Changing a minibinder against Staphylococcus aureus 4-hydroxy-tetrahydrodipicolinate synthase

The target was 4-hydroxy-tetrahydrodipicolinate synthase from Staphylococcus aureus.

Target sequence: MTHLFEGVGVALTTPFTNNKVNLEALKAHVNFLLENNAQAIIVNGTTAESPTLTTDEKERILKTVIDLVDKRVPVIAGTGTNDTEKSIQASFQAKALGADAIMLITPYYNKTNQRGLVKHFEAITDAVKLPVVLYNVPSRTNMTIEPETVEILSQHPYIVALKDATNDFEYLEEVKKRIDTNSFALYSGNDDNVVEYYQRGGQGLSLLLPMSFLKNFKRYTMLNKVD

Starting binder sequence: HDDDDDDEEIMEEMEEDMLEEMEKIEKKIKNDKDGKLTPIEVAEQIQGAKKKIKEKYGPRSPPIQQFFKEFYAFMLFYLLPLYDPNQ

Predicted structure:
């Protein structure tokens, strides 16, 4: 397969009722995404939700999504943390549950250089042997994956994509020079730049949809009662 | 006077405008029997709609900015996969 997916990957948010994960709302949300041509689903992929969810909650969410999707589109599990061993453990669990790929954020709060990033990502990737999406979001992590480092990592047979949340088109161009975009995908992590990202040769985006979009869909379908 | 009340009315008007733009773009995609629209061109249509709406309403409060951002994400989600290169 040339790319893990092309187009619109949807990063799920977690619905809560009475401070508990609402699995029924989650299932309804996933069914809606599948019915409307979501091309991948990303679970546990936001840094804002990760600290508020227990390990058991993350596992139940991921299993629920994987089982419901039933291989119709790729399910990508966010398993990266700032701790290599914890990332390995979470990634093995995601693999055992049937995830198609994992997404690994840079190890935030660590004093590491680019060589340390390579060791971190390769240790996880070599242990788990699933397709890996690297996630670069310097605004939240205070570190970046330099274009030369992306090049090195992209040569690993399981490292297949970058979710680029830099909002920096000079960075995008420098990465493009160093990779084979036929076998390594570039996804925008910034909704505001997705059009220009496509114009510059990106393969898709990781789109965060809040639960409020269901209201938008209902309203839109009522206005456009055509098939 | 009450900025919260004004925000709700503005969001309702903005929503109607965005739904109208979505309908126009969806019809262009579905009526493209010659296959002239590419994924980039669909994305450009969506960006054009975003720009038109932003210009109409101008700078707005953070709740309206967040609403617009979320609706724009919905436009991308719904419209972008409708492209079919085998038309």

All structures and binding outcomes described here were computed, and none was measured.

The first design combined Q45M+P81A, and predicted binding was essentially unchanged. Binder position 45, in helix 2, had no lasting contact with the target as glutamine or methionine. In helix 3, alanine at 81 touched target N37 where proline had touched V8. Neither change was kept.

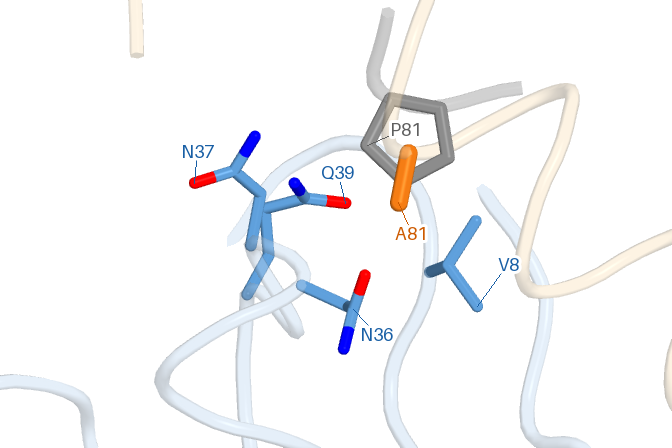
P81A near target V8, N36, N37 and Q39, with the old side chain in gray, the new one in orange and target residues in blue. Dashes in these pictures mark polar contacts in a single prediction; the text counts only contacts that most of the models share.

E26L+E70D+L76F was a poorer predicted binder than the start and could not be placed reliably on the target. Binder E26 had hydrogen-bonded to target Y220, E70 had rested against P210, and L76 had met V194 and L207. A leucine side chain cannot make that hydrogen bond, and phenylalanine may have crowded position 76, but the effects could not be separated.

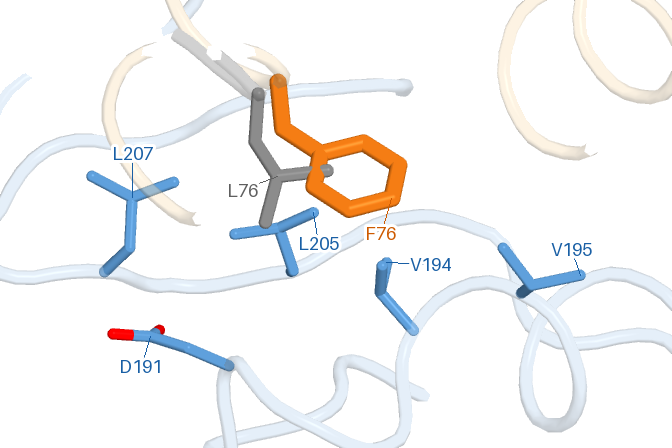
L76F among target D191, V194, V195, L205 and L207.

With F74Q+Y78V, predicted binding was reduced. Binder F74 had lain against target N216 and F217, whereas glutamine met F213. Valine at 78 still reached target F217 and Y220, but binder E44 lost its hydrogen bond to target Q199. Removing two aromatic rings from a largely nonpolar surface was a plausible cause.

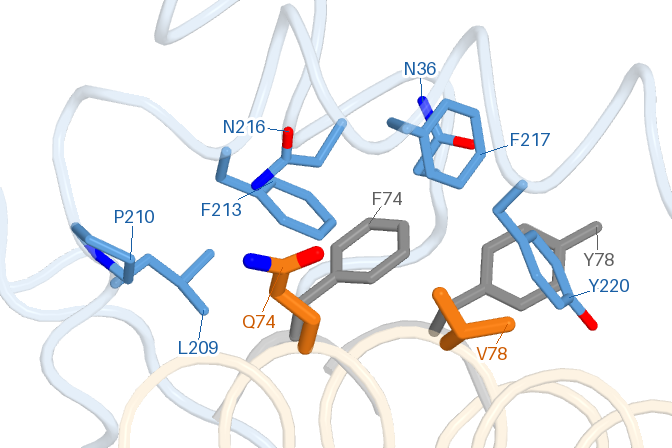
F74Q+Y78V beside target F213, N216, F217 and Y220.

The single change A43Y brought a large predicted loss. The small alanine in binder helix 2 had sat directly against target V195, and with tyrosine there the model found no dependable binding arrangement. The helix probably lay too close to the target to admit a ring.

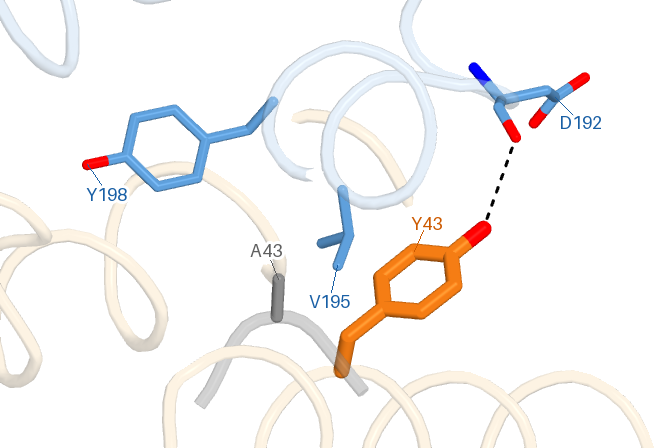
A43Y with target D192, V195 and Y198.

D5E+E70D left predicted binding about the same. Binder position 5 made no consistent target contact in either form. The shorter aspartate at 70 only grazed target P210 and F213, suggesting that glutamate's fuller contact with P210 mattered little. The starting sequence remained the best design so far.

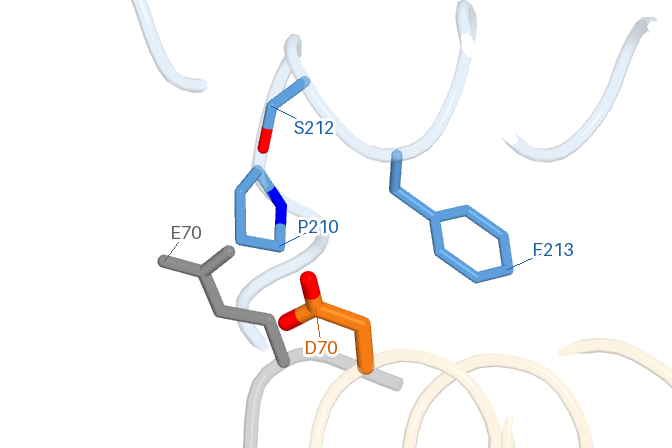
E70D near target P210, S212 and F213.

P39V was favored by the calculation and was carried forward. Neither proline nor valine at this binder position held a steady contact with the target in this comparison, so the contacts did not explain the gain. Replacing proline may have let the backbone of helix 2 settle differently.

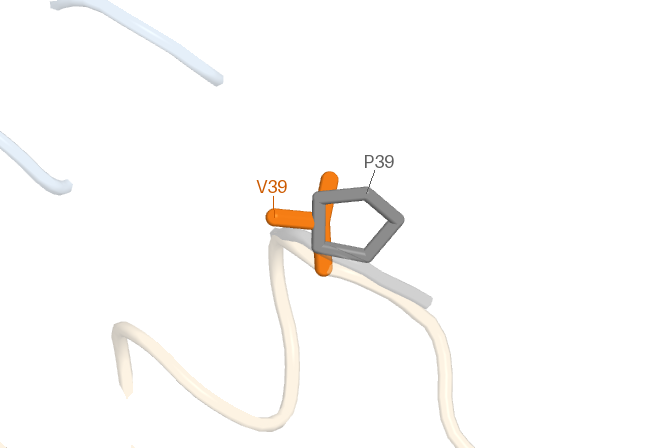
P39V in the binder, with no target residue near enough to be drawn.

Adding F71L+F77L to the best design so far sharply reduced predicted binding, leaving no trustworthy model of the complex. Binder F71 had only brushed target F213 and F217, but F77 had occupied a mostly hydrophobic pocket formed by V10, F32, L33, N36, A38 and L209. Leucine may have underfilled that pocket, although neither change was tested alone.

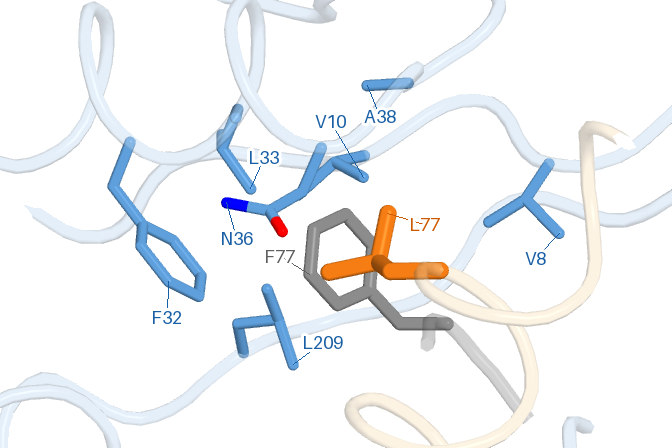
F77L among target V8, V10, F32, L33, N36, A38 and L209.

E15Y+P81A gave a predicted gain, and both changes joined V39 in the best design so far. Binder E15 had made only glancing contact with target N216, while tyrosine lay against Y220. Alanine at 81 kept target N37 and gave up V8, and neighboring binder L80 newly reached target L205. P81A had been neutral alongside Q45M, which hinted at a role for the new ring without isolating it.

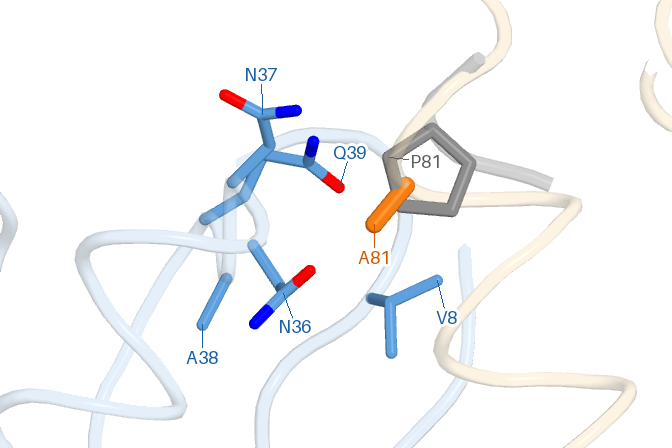
P81A beside target V8, N36, N37, A38 and Q39.

The calculation strongly disfavored L19G+F71L+F77W. Glycine at binder position 19 lost leucine's contact with target N224, and glycine also tends to destabilize helices. Leucine at 71 met target F213 and F217, and tryptophan at 77 stayed in the pocket, gaining F32 and losing A38. A loosened helix 1 or an oversized ring could each have accounted for the result.

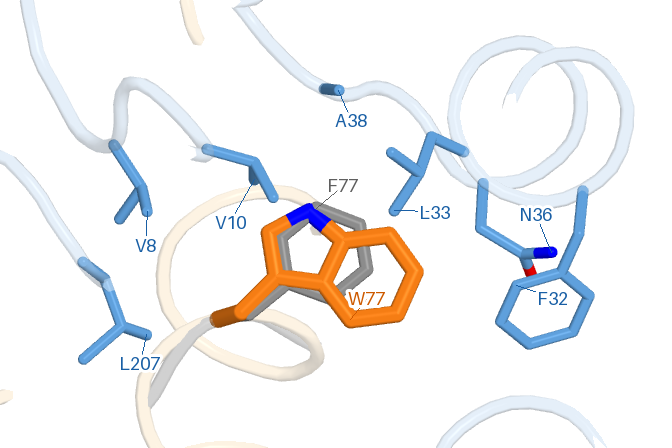
F77W surrounded by target V8, V10, F32, L33, N36, A38 and L207.

V39T+I40V+A81T made a poorer predicted binder. Binder V39 by now touched target Y198, as did its threonine replacement, and valine at 40 retained Y198 and Q199. Threonine at 81 added contact with target V8 and a hydrogen bond to the N36 backbone. However, binder Y78 lost target N36 and binder L80 lost target L205, so the new interactions may have come at their neighbors' expense.

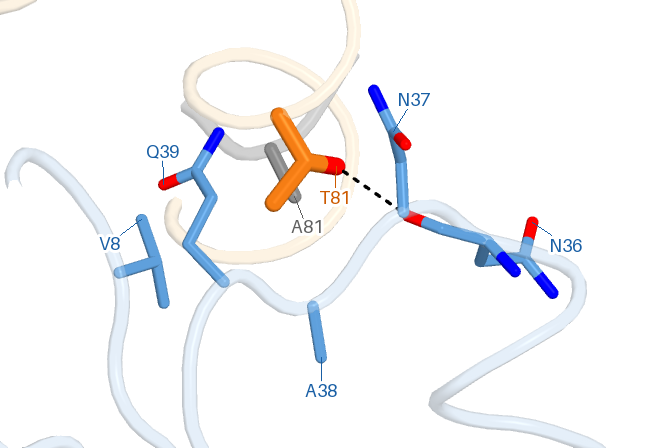
A81T near target V8, N36, N37, A38 and Q39.

With Y15F+F74Y+D84A, predicted binding improved, and all three changes were kept. Tyrosine at binder position 74 retained target F32, F213, L214 and F217, added H29, L209 and P210, and hydrogen-bonded to the P210 backbone. Tyrosine can suit such a site because its ring covers nonpolar surface while its hydroxyl finds a polar partner. Phenylalanine at 15 met target N216 in place of Y220, and position 84, previously unengaged, made a backbone hydrogen bond to target N37. The gain belonged to the combination, and came despite the loss of a salt bridge from binder K50 to target D192.

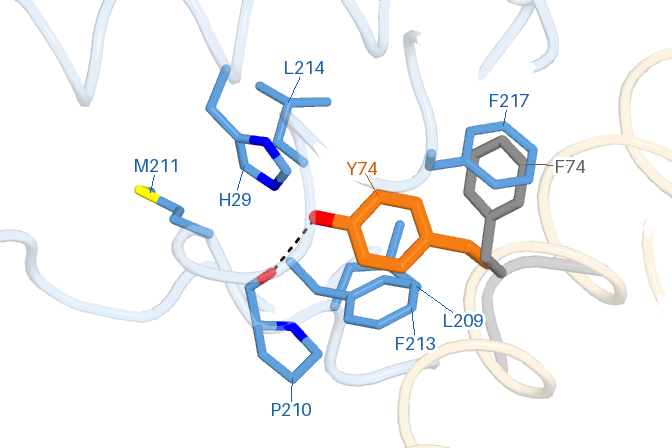
F74Y among target H29, L209, P210, F213, L214 and F217.

A81R+A84N produced a large predicted loss against this new best design so far. Both binder alanines had made backbone hydrogen bonds to target N37, and both bonds disappeared. Arginine lay against target N36, while asparagine only skimmed Q39. The larger side chains probably kept this stretch of the binder from approaching N37 closely.

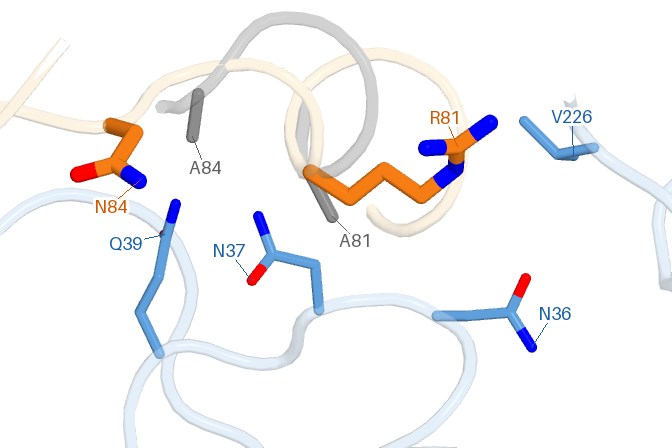
A81R+A84N with target N36, N37 and Q39.

F77E+L80M was a far poorer predicted binder, and its position on the target was uncertain. Binder F77 had filled the pocket around target V10, L33 and L209, with L80 alongside against V8 and L205. Burying a charge among nonpolar residues is costly, making glutamate the likelier cause, though methionine could have contributed.

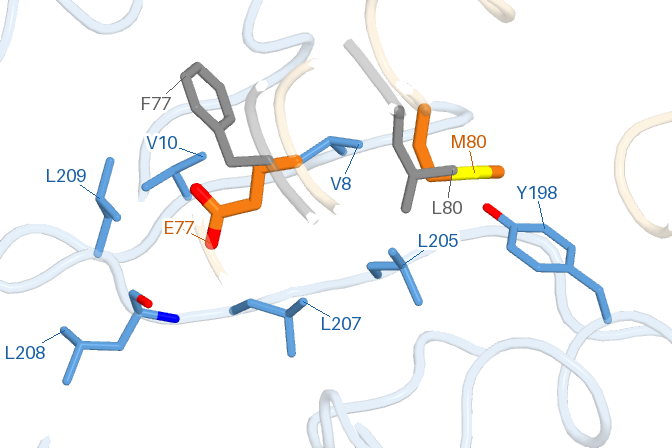
F77E+L80M near target V8, V10, Y198, L205, L207 and L209.

For F77Y+A81I+A84S, predicted binding was greatly reduced. Tyrosine at binder position 77 hydrogen-bonded to the backbone of target L33 and N36 but lost V8 and F32. Isoleucine at 81 spread over target V8, N37, A38 and Q39, and serine at 84 bonded to Q39. Both positions again lost their backbone hydrogen bonds to target N37, and the new contacts apparently did not compensate for what was displaced.

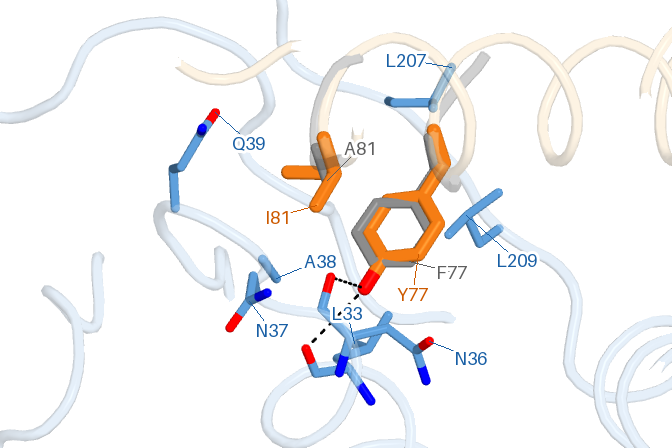
F77Y+A81I beside target L33, N36, N37, A38, Q39 and L209.

V39T+E70D+Y74F was disfavored by the calculation. Threonine at binder position 39 still met target Y198, and aspartate at 70 kept P210 but lost F213. Without its hydroxyl, the ring at 74 lost the bond to the target P210 backbone and touched only F213 and F217. This was consistent with a useful role for Y74, although the accompanying changes prevented a clean test.

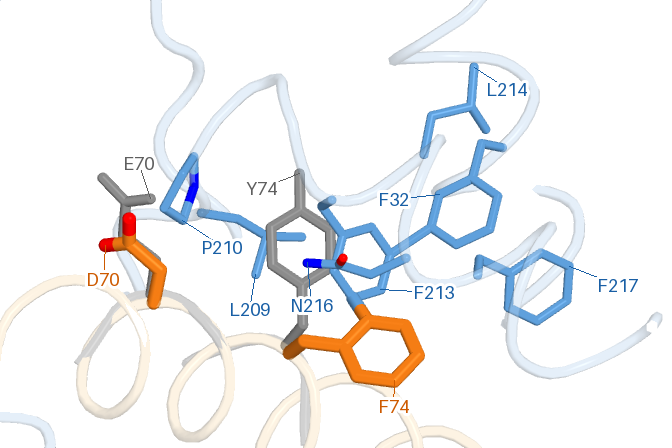
Y74F+E70D with target F32, L209, P210, F213, L214 and F217.

I64V made no appreciable difference to predicted binding and was not kept. Neither side chain at this position in binder helix 3 engaged the target consistently, so trimming a methyl group presumably left the interface undisturbed.

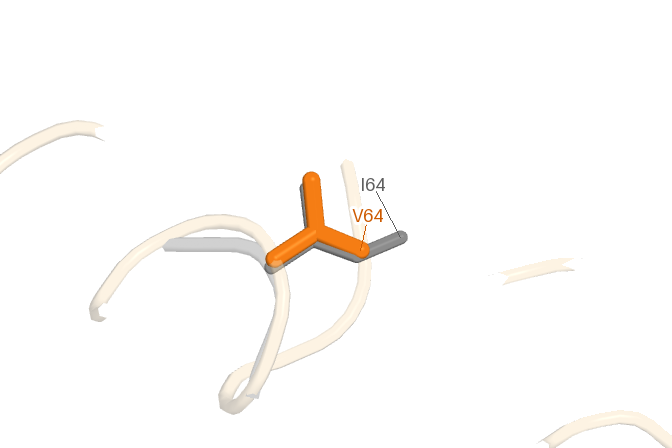
I64V in the binder, with no target residue within drawing distance.

On its own, A81T reduced predicted binding. Threonine again reached target V8 and bonded to the N36 backbone, but alanine's backbone hydrogen bond to N37 was lost. Farther away, binder M22, E44 and Y74 lost contact with target Y220, V195 and H29, respectively. Even a modestly larger, branched side chain here seemed to shift how the whole binder sat.

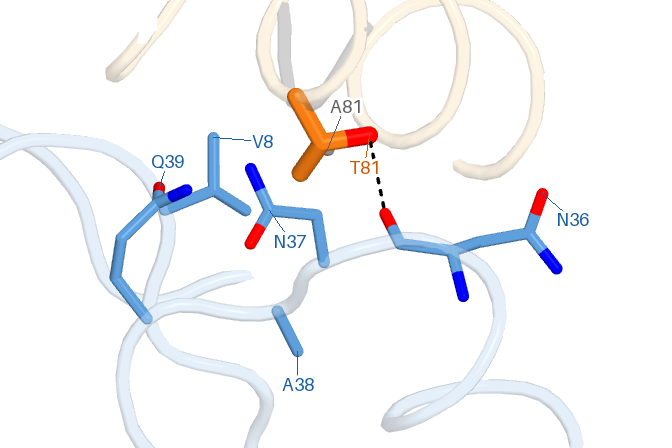
A81T alongside target V8, N36, N37, A38 and Q39.

Y78E led to a predicted loss. Binder Y78 had lain across target N36, F217 and Y220, whereas glutamate made only faint contact with F32, N36 and F217. The salt bridge from binder K50 to target D192 returned, but binder M22 lost target Y220 and binder Y74 lost target H29. A charged side chain was probably a poor substitute for a ring on this aromatic surface.

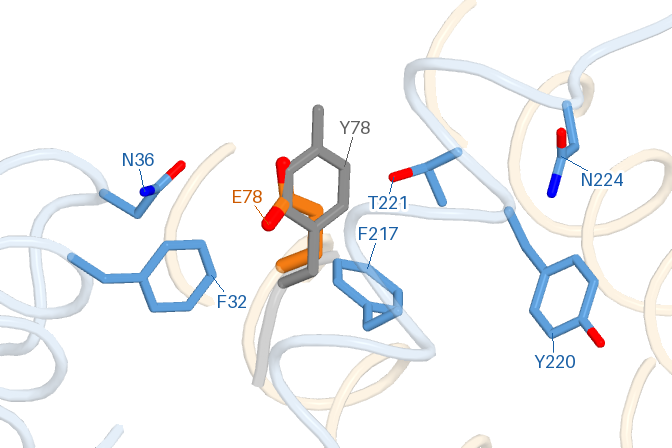
Y78E near target F32, N36, F217 and Y220.

The best design overall carried E15F+P39V+F74Y+P81A+D84A relative to the start. It was a far better predicted binder than the starting sequence, and its interface was modelled with confidence.

Final binder sequence: HDDDDDDEEIMEEMFEDMLEEMEKIEKKIKNDKDGKLTVIEVAEQIQGAKKKIKEKYGPRSPPIQQFFKEFYAYMLFYLLALYAPNQ

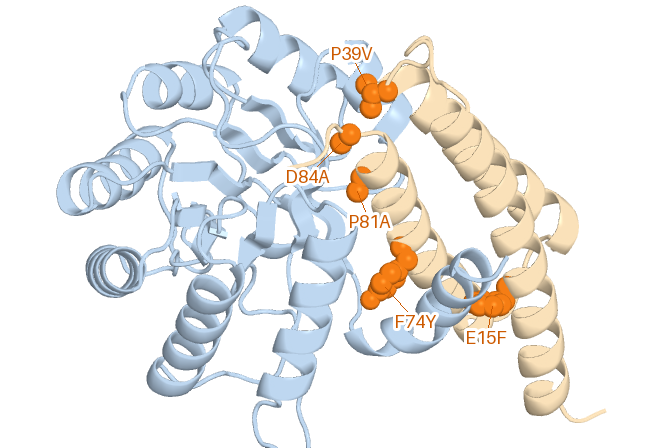
The whole final complex, with the target in pale blue, the binder in pale orange and the side chains that differ from the start as orange spheres.

For this target, the predictions favored an interface carried by aromatic side chains on binder helix 3. Phenylalanine at 77 filled the pocket lined by target V8, V10, F32, L33 and L209. Tyrosine at 74 lay against target F213, L214 and F217 while bonding to the P210 backbone, and tyrosine at 78 covered F217 and Y220. Binder L76 and L80 extended this nonpolar face, and alanines at 81 and 84 accompanied backbone hydrogen bonds to target N37. In binder helix 2, alanine was preferred to tyrosine at 43, opposite target V195, and valine to proline at 39. Binder helix 1 offered a ring at 15, with L19, M22 and E26 gathered around target Y220.

The predictions disfavored tyrosine at binder position 43, threonine at 81 and glutamate at 78, each tested alone. Every design that replaced F77, or enlarged both A81 and A84, was strongly disfavored, though those changes always came in combinations. Added hydrogen bonds were no guarantee of a predicted gain when they came at the cost of the existing close fit.